# Reading the changes in a nanobody against a sesame protein

The target is a disease resistance protein from Sesamum, possibly a single domain of it. Its site combines a short helical stretch, strands and the neighbouring loops.

Target sequence: MEKSPLPALASLPNLAELQLVDCYIGEELIFEAYSFKKLKNLVIEEFSQLHTIVIQGGAMPELKEMSLGKCPELRMFPRGIHNLAKVEKLSVYDMGKEFVARIRRNGEDQVMVGRIPVVHFQ

Starting nanobody: EVQLVESGGGLVQPGGSLRLSCAASDYTVIFLKAGWYRQAPGKGREFVAAIDLGGNTKYADSVKGRFTISRDNSKNTVYLQMNSLRAEDTAVYYCAARVLSSSSQRYWGQGTQVTVSS

Here is the predicted structure of the unmutated complex.
């Protein structure tokens, strides 16, 4: 059974920035409702087995920037990315071919991020 | 600066057991993902086991069922319990970890020798 690292991280005081590189070997990551209330910048990079990210309503309510890269098994944007009410910039880089192809083929994923002012793909 | 210190290596007969430990030098360190690698003479360094902050584990096929990785976050320590040791397990074992304050950098220990010989 996969165990989330997020509860332990959410308990840390004054966590405004969170850069996570190659530190989770599970397949699913769930940002629970109303978690990470002061978090403003999130980087998720190089999670080799991650295929699903879920963002529940009210999670990361102050988040302004999110970066997502080098996650080869992740094939779609986080479910519930529209719940990130204050995100101003989304950076996506070095993702697998299916992730890129899904965005270019399927406008559904583009609709999910269409409210974010700056979306950068590499 | 973060330094990782391994301990627990030694000489053991085939079928025996050893418990390796890896501790961070700085008590304020929070391990994110930590793991063990090994390098036998004349060979490249190979993955042995890893454990993430949530306690999820991954093992090389060659050690599944014989080795168990665990962590004690209150002591900032990661362990590798090695059972049913074989001659091919002989190697220098290295601890490697990422830490919260500088997660883009992987830190390595200096290694501890494990020798399985009759």
């Amino acid at each position: 059974m996969e165990k989330s690292p997020l509860p332990a991280l959410a308990s840390l005081p004054n966590l405004a920035e969170l850069q996570l590189v190659d530190c989770y070997i599970g397949e699913e990551l769930i940002f629970e409702a109303y978690s990470f209330k002061k978090l403003k910048n999130l980087v998720i990079e190089e999670f080799s087995q991650l295929h699903t990210i879920v963002i529940q309503g009210g999670a990361m309510p102050e988040l302004k920037e999110m970066s997502l890269g080098k996650c080869p098994e992740l094939r779609m944007f986080p479910r519930g990315i529209h719940n990130l009410a204050k995100v101003e910039k989304l950076s996506v880089y070095d993702m697998g071919k299916e992730f890129v192809a899904r965005i270019r083929r399927n406008g559904e994923d583009q609709v999910m991020v269409g409210r974010i002012p700056v979306v950068h793909f590499q | 600066e973060v330094q990782l210190v391994e301990s627990g290596g030694g000489l053991v007969q085939p079928g025996g057991s050893l418990r390796l430990s890896c501790a961070a030098s700085d008590y304020t360190v929070i391990f994110l993902k930590a793991g063990w690698y090994r390098q036998a003479p004349g060979k490249g360094r190979e993955f042995v086991a890893a454990i993430d902050l949530g306690g999820n584990t991954k093992y090389a096929d060659s050690v599944k069922g014989r080795f168990t990785i665990s962590r004690d976050n209150s002591k900032n320590t990661v362990y590798l319990q090695m059972n049913s040791l074989r001659a091919e397990d002989t190697a220098v074992y290295y601890c490697a970890a990422r830490v919260l304050s500088s997660s883009s950098q992987r830190y390595w220990g200096q290694g501890t020798q494990v020798t399985v010989s009759s």

Every structure and binding outcome here is computed, and none comes from an assay. Residues are numbered sequentially along each chain, without an antibody numbering scheme. All changes are in the binder, and each mutant is compared with the parent sequence, the best design so far.

## Mutant 1

Problem: Binder Leu32 packs against target Cys23, while Asp52 meets Tyr24 and hydrogen-bonds to Ile25's backbone. Binder Ser103 bonds to target Gln19's backbone. Is Leu32→Phe/Asp52→Ile/Ser103→Leu predicted to bind better, worse or the same?

Solution: Far worse, with no reliable pose. Losing side chains that can hydrogen-bond may be the cost.

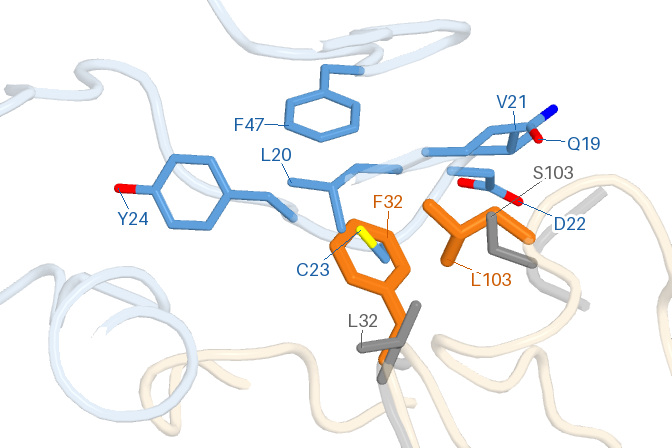
Leu32→Phe/Ser103→Leu near target Gln19 and Cys23, with old side chains gray, new ones orange and target residues blue. These views use one predicted model apiece and draw its polar contacts as dashes; some don't hold up in repeat predictions, and the text doesn't count them.

## Mutant 2

Problem: Binder Asn56 lies against target Glu2, Lys3 and Ile25, bonding to Lys3's backbone. Gly54 skims target residues 3–5, and Thr57 grazes Ile25. Does Gly54→Leu/Asn56→Gly/Thr57→Ile leave predicted binding unchanged?

Solution: No, it drops sharply, and the binder's placement is uncertain. Glycine cannot supply asparagine's amide, and leucine may crowd the loop.

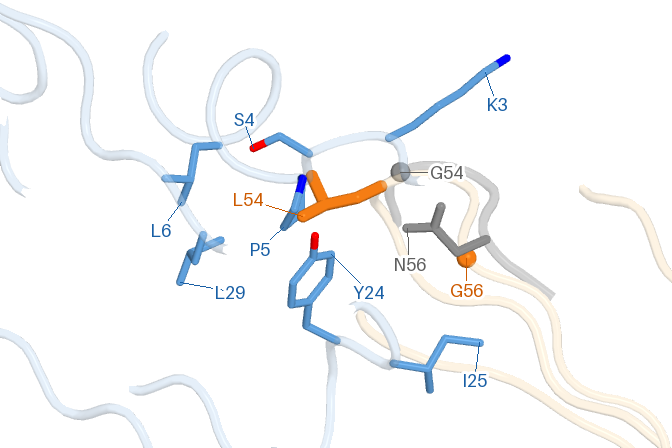
Gly54→Leu/Asn56→Gly beside target Lys3, Pro5 and Ile25.

## Mutant 3

Problem: Binder Lys33 contacts target Asp22, Cys23 and Ile25, forming a salt bridge with Asp22. Leu53 touches target Pro5, Ala8 and Leu9, and Leu100 also meets Leu9. Weaker or stronger in prediction: Lys33→Met/Leu53→Ile/Leu100→Tyr?

Solution: Stronger, and this becomes the parent sequence. Met33 keeps the packing without the salt bridge, and Ile53 retains Pro5 and Ala8. Tyr100 reaches target Leu12, Pro13 and Leu18, bonding to Pro13's backbone. A ring with a hydroxyl plausibly suits this nonpolar patch with exposed backbone, though its contribution is not isolated.

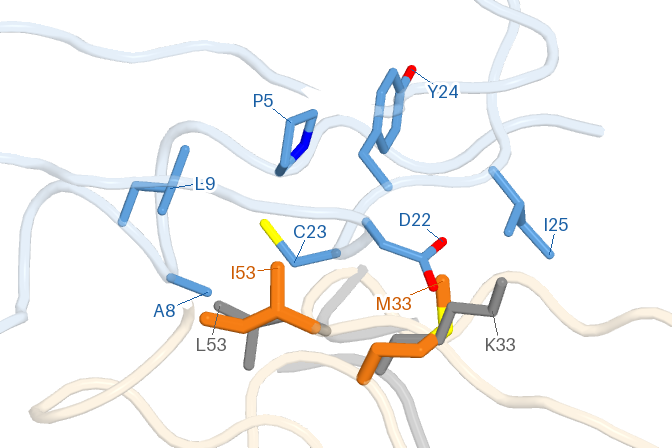
Lys33→Met/Leu53→Ile with target Pro5, Ala8, Asp22 and Ile25.

## Mutant 4

Problem: Binder Ile30 touches target Leu12, Met33 covers Asp22, Cys23 and Ile25, and Tyr100 bonds to Pro13. Would Ile30→Arg/Met33→Ser/Tyr100→Phe be a predicted step backward?

Solution: Yes, a large one, leaving no dependable pose. Serine lacks methionine's reach and phenylalanine lacks the hydroxyl, either of which could matter.

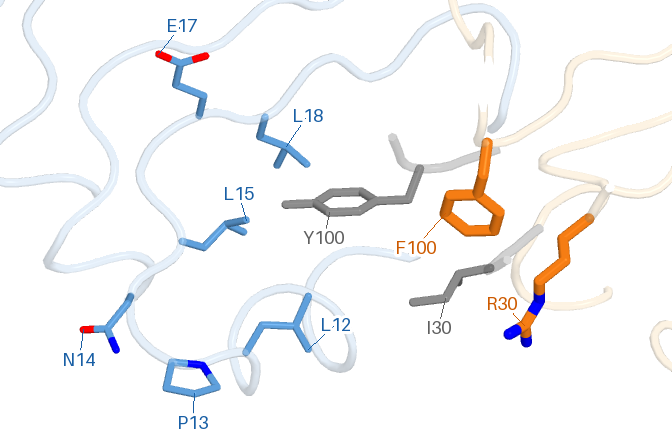
Tyr100→Phe/Ile30→Arg near target Leu12, Pro13 and Leu18.

## Mutant 5

Problem: Binder Asn56 and Tyr100 bond to the target backbone at Lys3 and Pro13, and Arg106 pairs with target Asp22. Does Asn56→Asp/Tyr100→Asn/Arg106→Gln reduce the predicted hold?

Solution: Yes, greatly, and no clear pose emerges. The ring and a salt bridge go, and aspartate may be repelled by target Glu2.

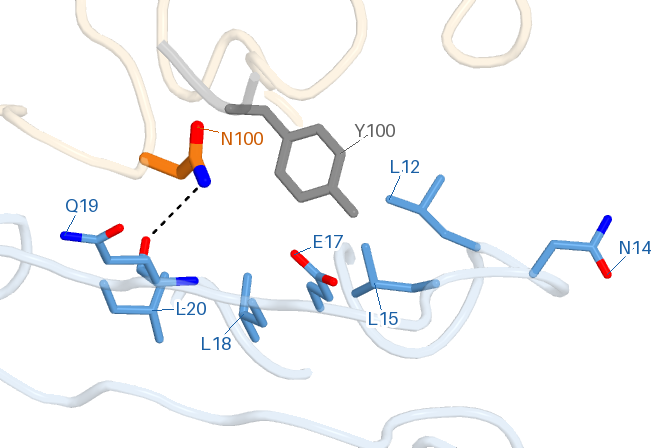
Tyr100→Asn among target Leu12, Leu15 and Leu18.

## Mutant 6

Problem: Binder Leu32 meets target Cys23, Asp52 contacts Tyr24 and bonds to Ile25, and Gly55 brushes Lys3. Is Leu32→Phe/Asp52→Ser/Gly55→Ser modelled as better, worse or the same?

Solution: Far worse, with the pose in doubt. As in mutant 1, Phe32 accompanies the loss of Asp52, so their effects cannot be separated.

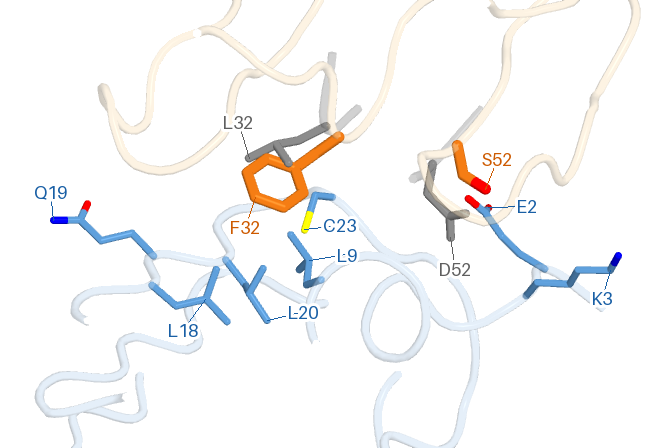
Leu32→Phe/Asp52→Ser with target Lys3, Leu20 and Cys23.

## Mutant 7

Problem: Binder Arg98 lies on target Val21 and forms salt bridges with Asp22 and Glu46. Tyr100 and Ser103 bond to target Pro13 and Gln19. Does Arg98→Leu/Tyr100→Phe/Ser103→Leu leave computed binding unchanged?

Solution: No, it falls steeply, without a trustworthy pose. Each change removes a polar group, probably leaving CDR3 poorly anchored.

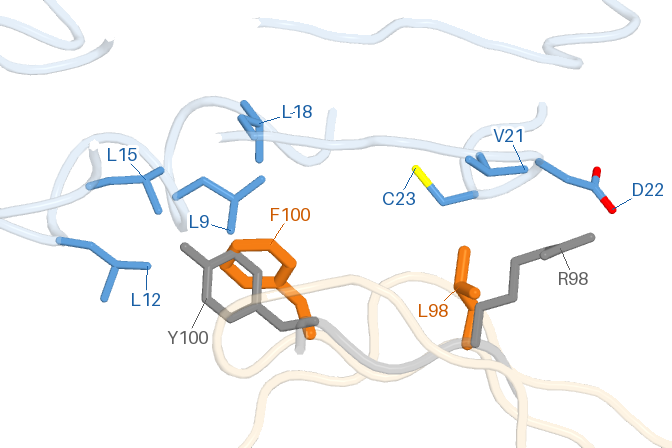
Tyr100→Phe/Arg98→Leu near target Leu12, Val21 and Asp22.

## Mutant 8

Problem: Binder Met33 covers target Asp22, Cys23 and Ile25, Ile53 touches Pro5 and Ala8, and Tyr100 meets Leu12, Pro13 and Leu18. Weaker or stronger in prediction: Met33→Ile/Ile53→Leu/Tyr100→Trp?

Solution: Much weaker, with no convincing placement. The starting design accommodates Leu53, so branching at 33 or the larger ring at 100 seems the likelier cause.

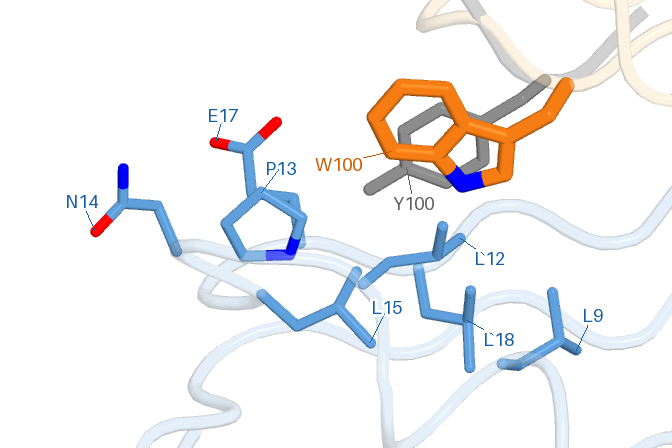
Tyr100→Trp beside target Leu12, Pro13 and Leu18.

## Mutant 9

Problem: Binder Asp52 and Asn56 bond to the target backbone at Ile25 and Lys3, while Ser104 grazes Gln19 and Val21. Would Asp52→Gln/Asn56→Ala/Ser104→Met set predicted binding back?

Solution: Yes, severely, and the pose is unresolved. CDR2's backbone bonds may need short polar side chains, which neither replacement there supplies.

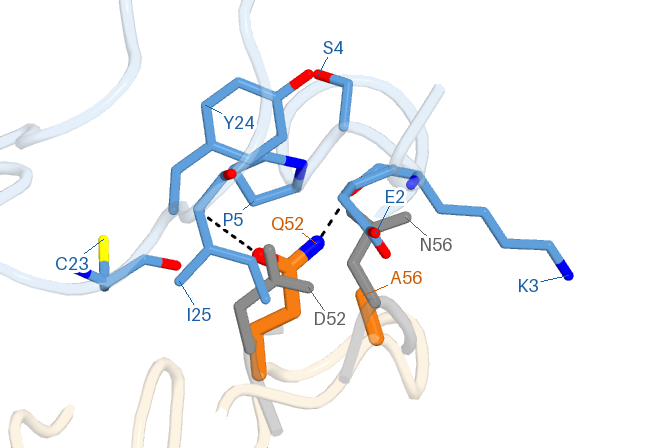
Asp52→Gln/Asn56→Ala near target Lys3, Tyr24 and Ile25.

## Mutant 10

Problem: Binder Ser101 and Ser102 make no lasting target contact, and Ser103 bonds to target Gln19's backbone. Does Ser101→Pro/Ser102→Tyr/Ser103→Gly loosen the predicted hold?

Solution: No, the hold becomes firmer, giving a new parent sequence. Pro101 and Tyr102 still lack steady contacts, and Gly103 only skims target Gln19 and Val21. Binder Leu32 gains target Leu20, but Met33's packing on Asp22, Asp52's packing on Ile25 and Arg98's salt bridge to Asp22 disappear. The contacts do not explain the gain; proline and glycine may favor a better loop shape.

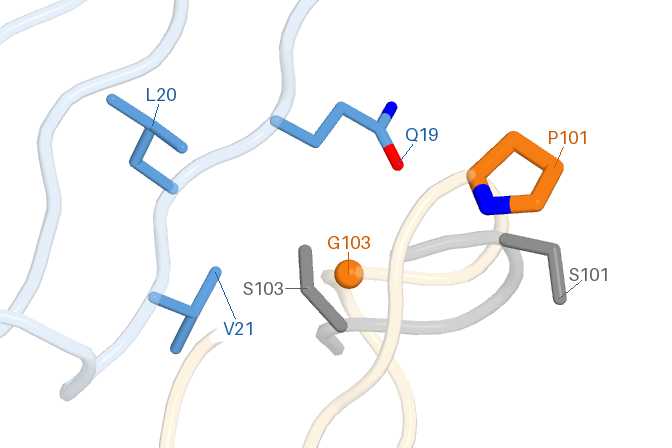
Ser103→Gly/Ser101→Pro with target Gln19, Leu20 and Val21.

## Mutant 11

Problem: Binder Met33 rests on target Cys23 and Ile25, Gly54 skims residues 3–5, and Arg106 grazes Asp22. Is Met33→Thr/Gly54→Trp/Arg106→Val predicted to be better, worse or the same?

Solution: Far worse, with no credible pose. Threonine may be too short at 33, and tryptophan too bulky at 54.

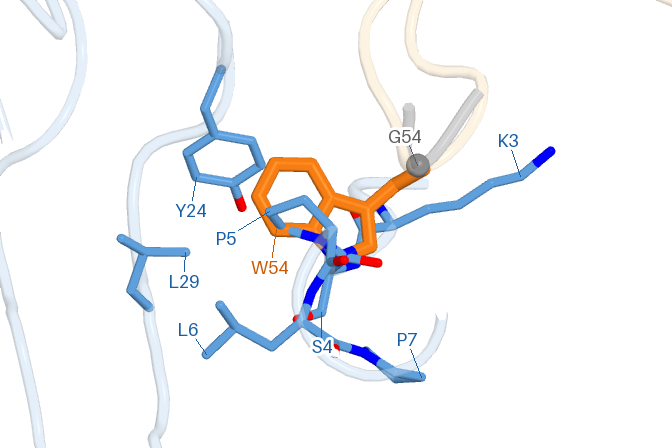
Gly54→Trp beside target Lys3, Ser4 and Pro5.

## Mutant 12

Problem: Binder Leu32 packs against target Leu20 and Cys23, while Gly103 and Ser104 brush Gln19 and Val21. Does Leu32→Asn/Gly103→Ser/Ser104→Met leave modelled binding unchanged?

Solution: No, it declines sharply, and placement is uncertain. Earlier parent sequences carry Ser103, so a polar amide on a nonpolar patch, or Met104, is more suspect.

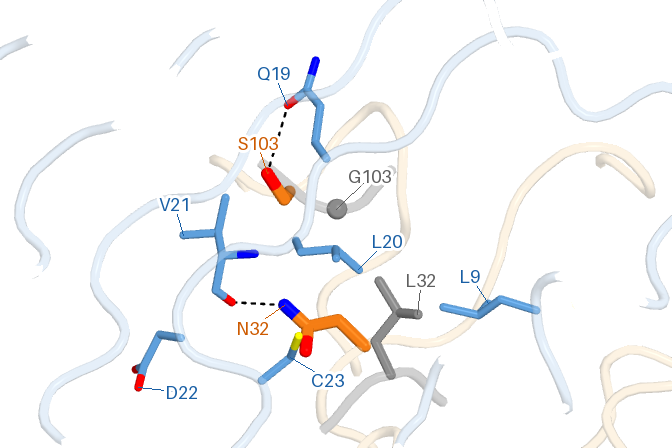
Leu32→Asn/Gly103→Ser near target Gln19, Leu20 and Cys23.

## Mutant 13

Problem: Binder Ile30 touches target Leu12 and Lys58 grazes Ile25. Arg98 lies on target Val21 and Asp22, bonding to Val21's backbone. Weaker or stronger in prediction: Ile30→Phe/Lys58→Thr/Arg98→His?

Solution: Much weaker, with no reliable pose. Histidine may be too short to reach the backbone as arginine does.

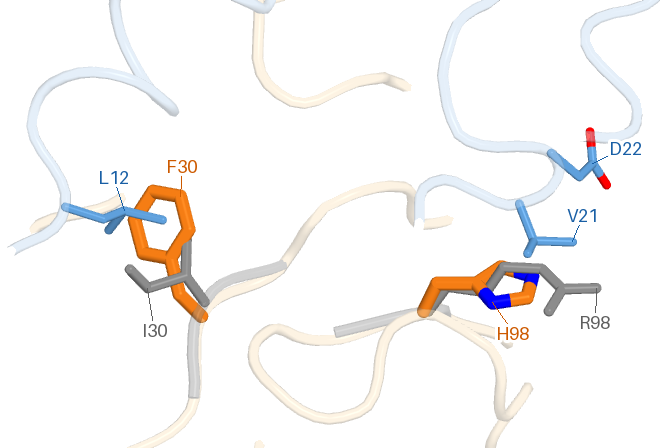
Ile30→Phe/Arg98→His with target Leu12, Val21 and Asp22.

## Mutant 14

Problem: Binder Thr57 grazes target Ile25, and Gly103 and Ser104 skim Gln19 and Val21. Would Thr57→Ile/Gly103→Leu/Ser104→Thr be a predicted step backward?

Solution: Yes, binding worsens. Leu103 packs against target Leu18 and Gln19, while Ile57 and Thr104 only brush Ile25 and Gln19, respectively. Binder Leu32 loses target Leu20, Ile53 loses Leu9, and Tyr100 loses Leu18. The added bulk may displace more useful packing than it provides.

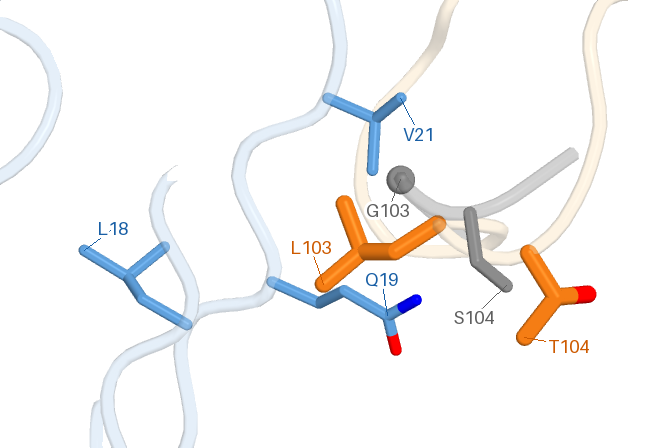
Gly103→Leu/Ser104→Thr against target Leu18, Gln19 and Val21.

## Mutant 15

Problem: Binder Gly54 skims target residues 3–5, and Gly103 and Ser104 lightly touch Gln19 and Val21. Does Gly54→Pro/Gly103→His/Ser104→His reduce the computed hold?

Solution: Yes, greatly, leaving the pose in doubt. Replacing both glycines may restrict the turns that CDR2 and CDR3 can make.

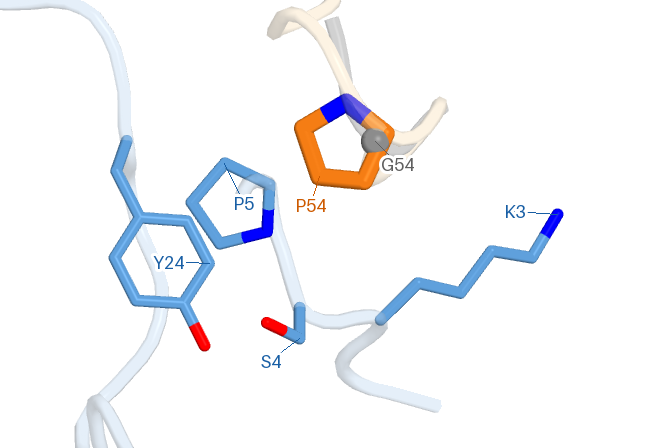
Gly54→Pro near target Lys3, Ser4 and Pro5.

## Mutant 16

Problem: Binder Ile30 meets target Leu12, Met33 covers Cys23 and Ile25, and Tyr100 rests on Leu12, Leu15 and Leu18. Is Ile30→Arg/Met33→Ile/Tyr100→Leu expected to bind better, worse or the same?

Solution: Far worse, without a dependable pose. All the new side chains can pack, so shape at 33 and 100 may matter beyond hydrophobicity.

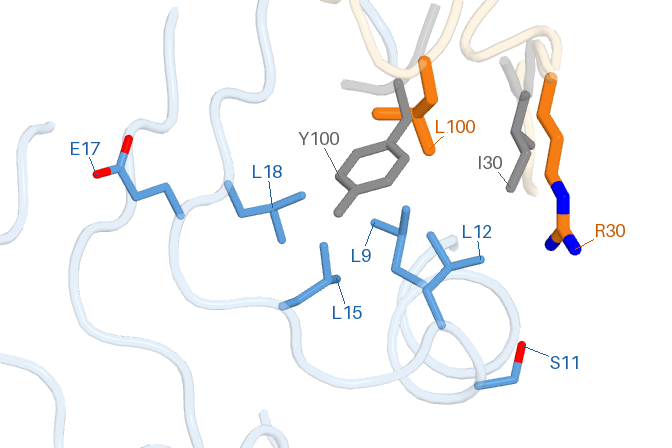
Tyr100→Leu/Ile30→Arg among target Leu12, Leu15 and Leu18.

## Mutant 17

Problem: Binder Ile30 touches target Leu12, Ser104 skims Gln19 and Val21, and Arg106 grazes Asp22. Does Ile30→Arg/Ser104→Phe/Arg106→Lys leave predicted binding unchanged?

Solution: No, it rises, and this becomes the parent sequence. Phe104 packs against target Gln19, Val21 and Val43, Arg30 keeps Leu12, and Lys106 has no steady contact. Binder Ile53 gains a backbone-to-backbone hydrogen bond with target Cys23, and Tyr100 bonds to Asn14's backbone. Binder Leu32 loses Leu20, and Arg98 stops packing on Asp22.

A flat ring covering the valines is a plausible reason, though not isolated. Arg30's presence here suggests that its companion changes drive the losses in mutants 4 and 16.

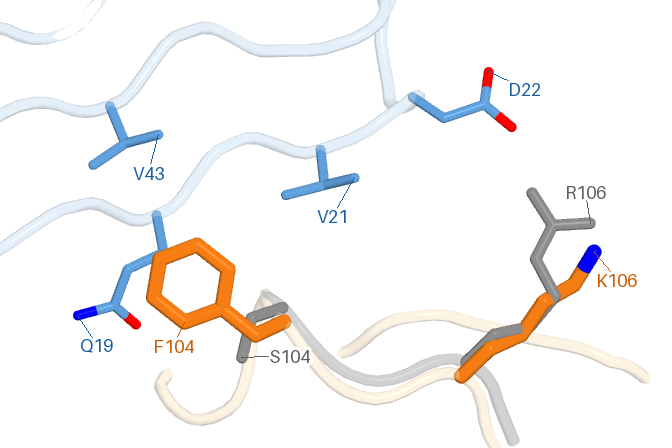
Ser104→Phe/Arg106→Lys with target Gln19, Val21, Asp22 and Val43.

## Mutant 18

Problem: Binder Leu32 meets target Cys23, while Asp52 and Asn56 bond to the target backbone at Ile25 and Lys3. Weaker or stronger in prediction: Leu32→Tyr/Asp52→Tyr/Asn56→Gln?

Solution: Much weaker, with no clear placement. Every replacement is larger, which may crowd the interface and misalign those bonds.

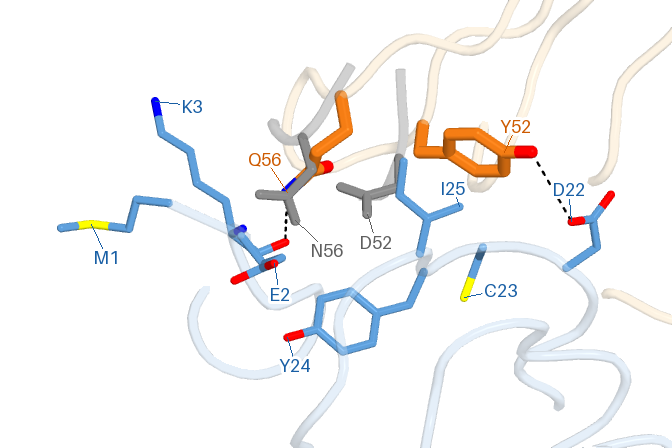
Asn56→Gln/Asp52→Tyr near target Lys3, Tyr24 and Ile25.

## What the predictions favor

The best design is mutant 17, which also carries the changes from mutants 3 and 10. It is predicted to bind far better than the start, with a confidently modelled interface.

Final sequence: EVQLVESGGGLVQPGGSLRLSCAASDYTVRFLMAGWYRQAPGKGREFVAAIDIGGNTKYADSVKGRFTISRDNSKNTVYLQMNSLRAEDTAVYYCAARVYPYGFQKYWGQGTQVTVSS

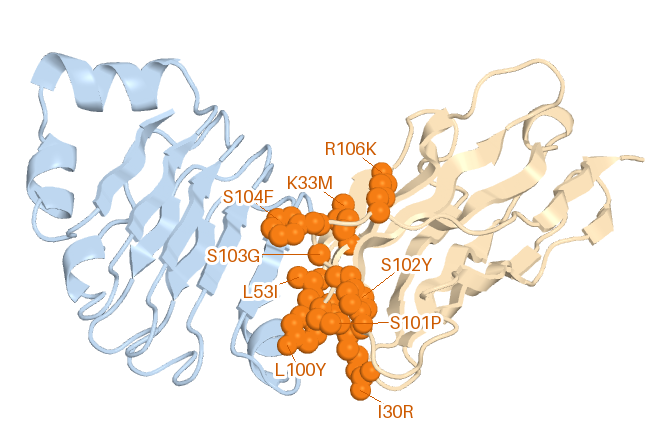
The whole final complex, with the target pale blue, the binder pale orange and side chains that differ from the start as orange spheres.

The predictions favor nonpolar packing combined with hydrogen bonds to the target's backbone. In CDR3, binder Tyr100 covers target Leu12, Leu15 and Leu18 and bonds to Pro13 and Asn14. Phe104 lays a ring over target Val21 and Val43, and long Arg98 reaches Val21's backbone.

In CDR2, short polar Asp52 and Asn56 bond to target Ile25 and Lys3, while nonpolar Ile53 meets the helix at Pro5, Ala8 and Leu9. In CDR1, Leu32 and flexible Met33 cover target Cys23, and either isoleucine or arginine at 30 packs on Leu12. The starting salt bridges to target Asp22 appear dispensable.

Because changes always come in groups, the cautions are inferences. In the binder, avoid rings or polar groups at 32, short or branched residues at 33, and bulk at 54 or 103. Keep Asp52, Asn56, Arg98 and Tyr100, since every mutant that replaces one of them is predicted to bind far worse.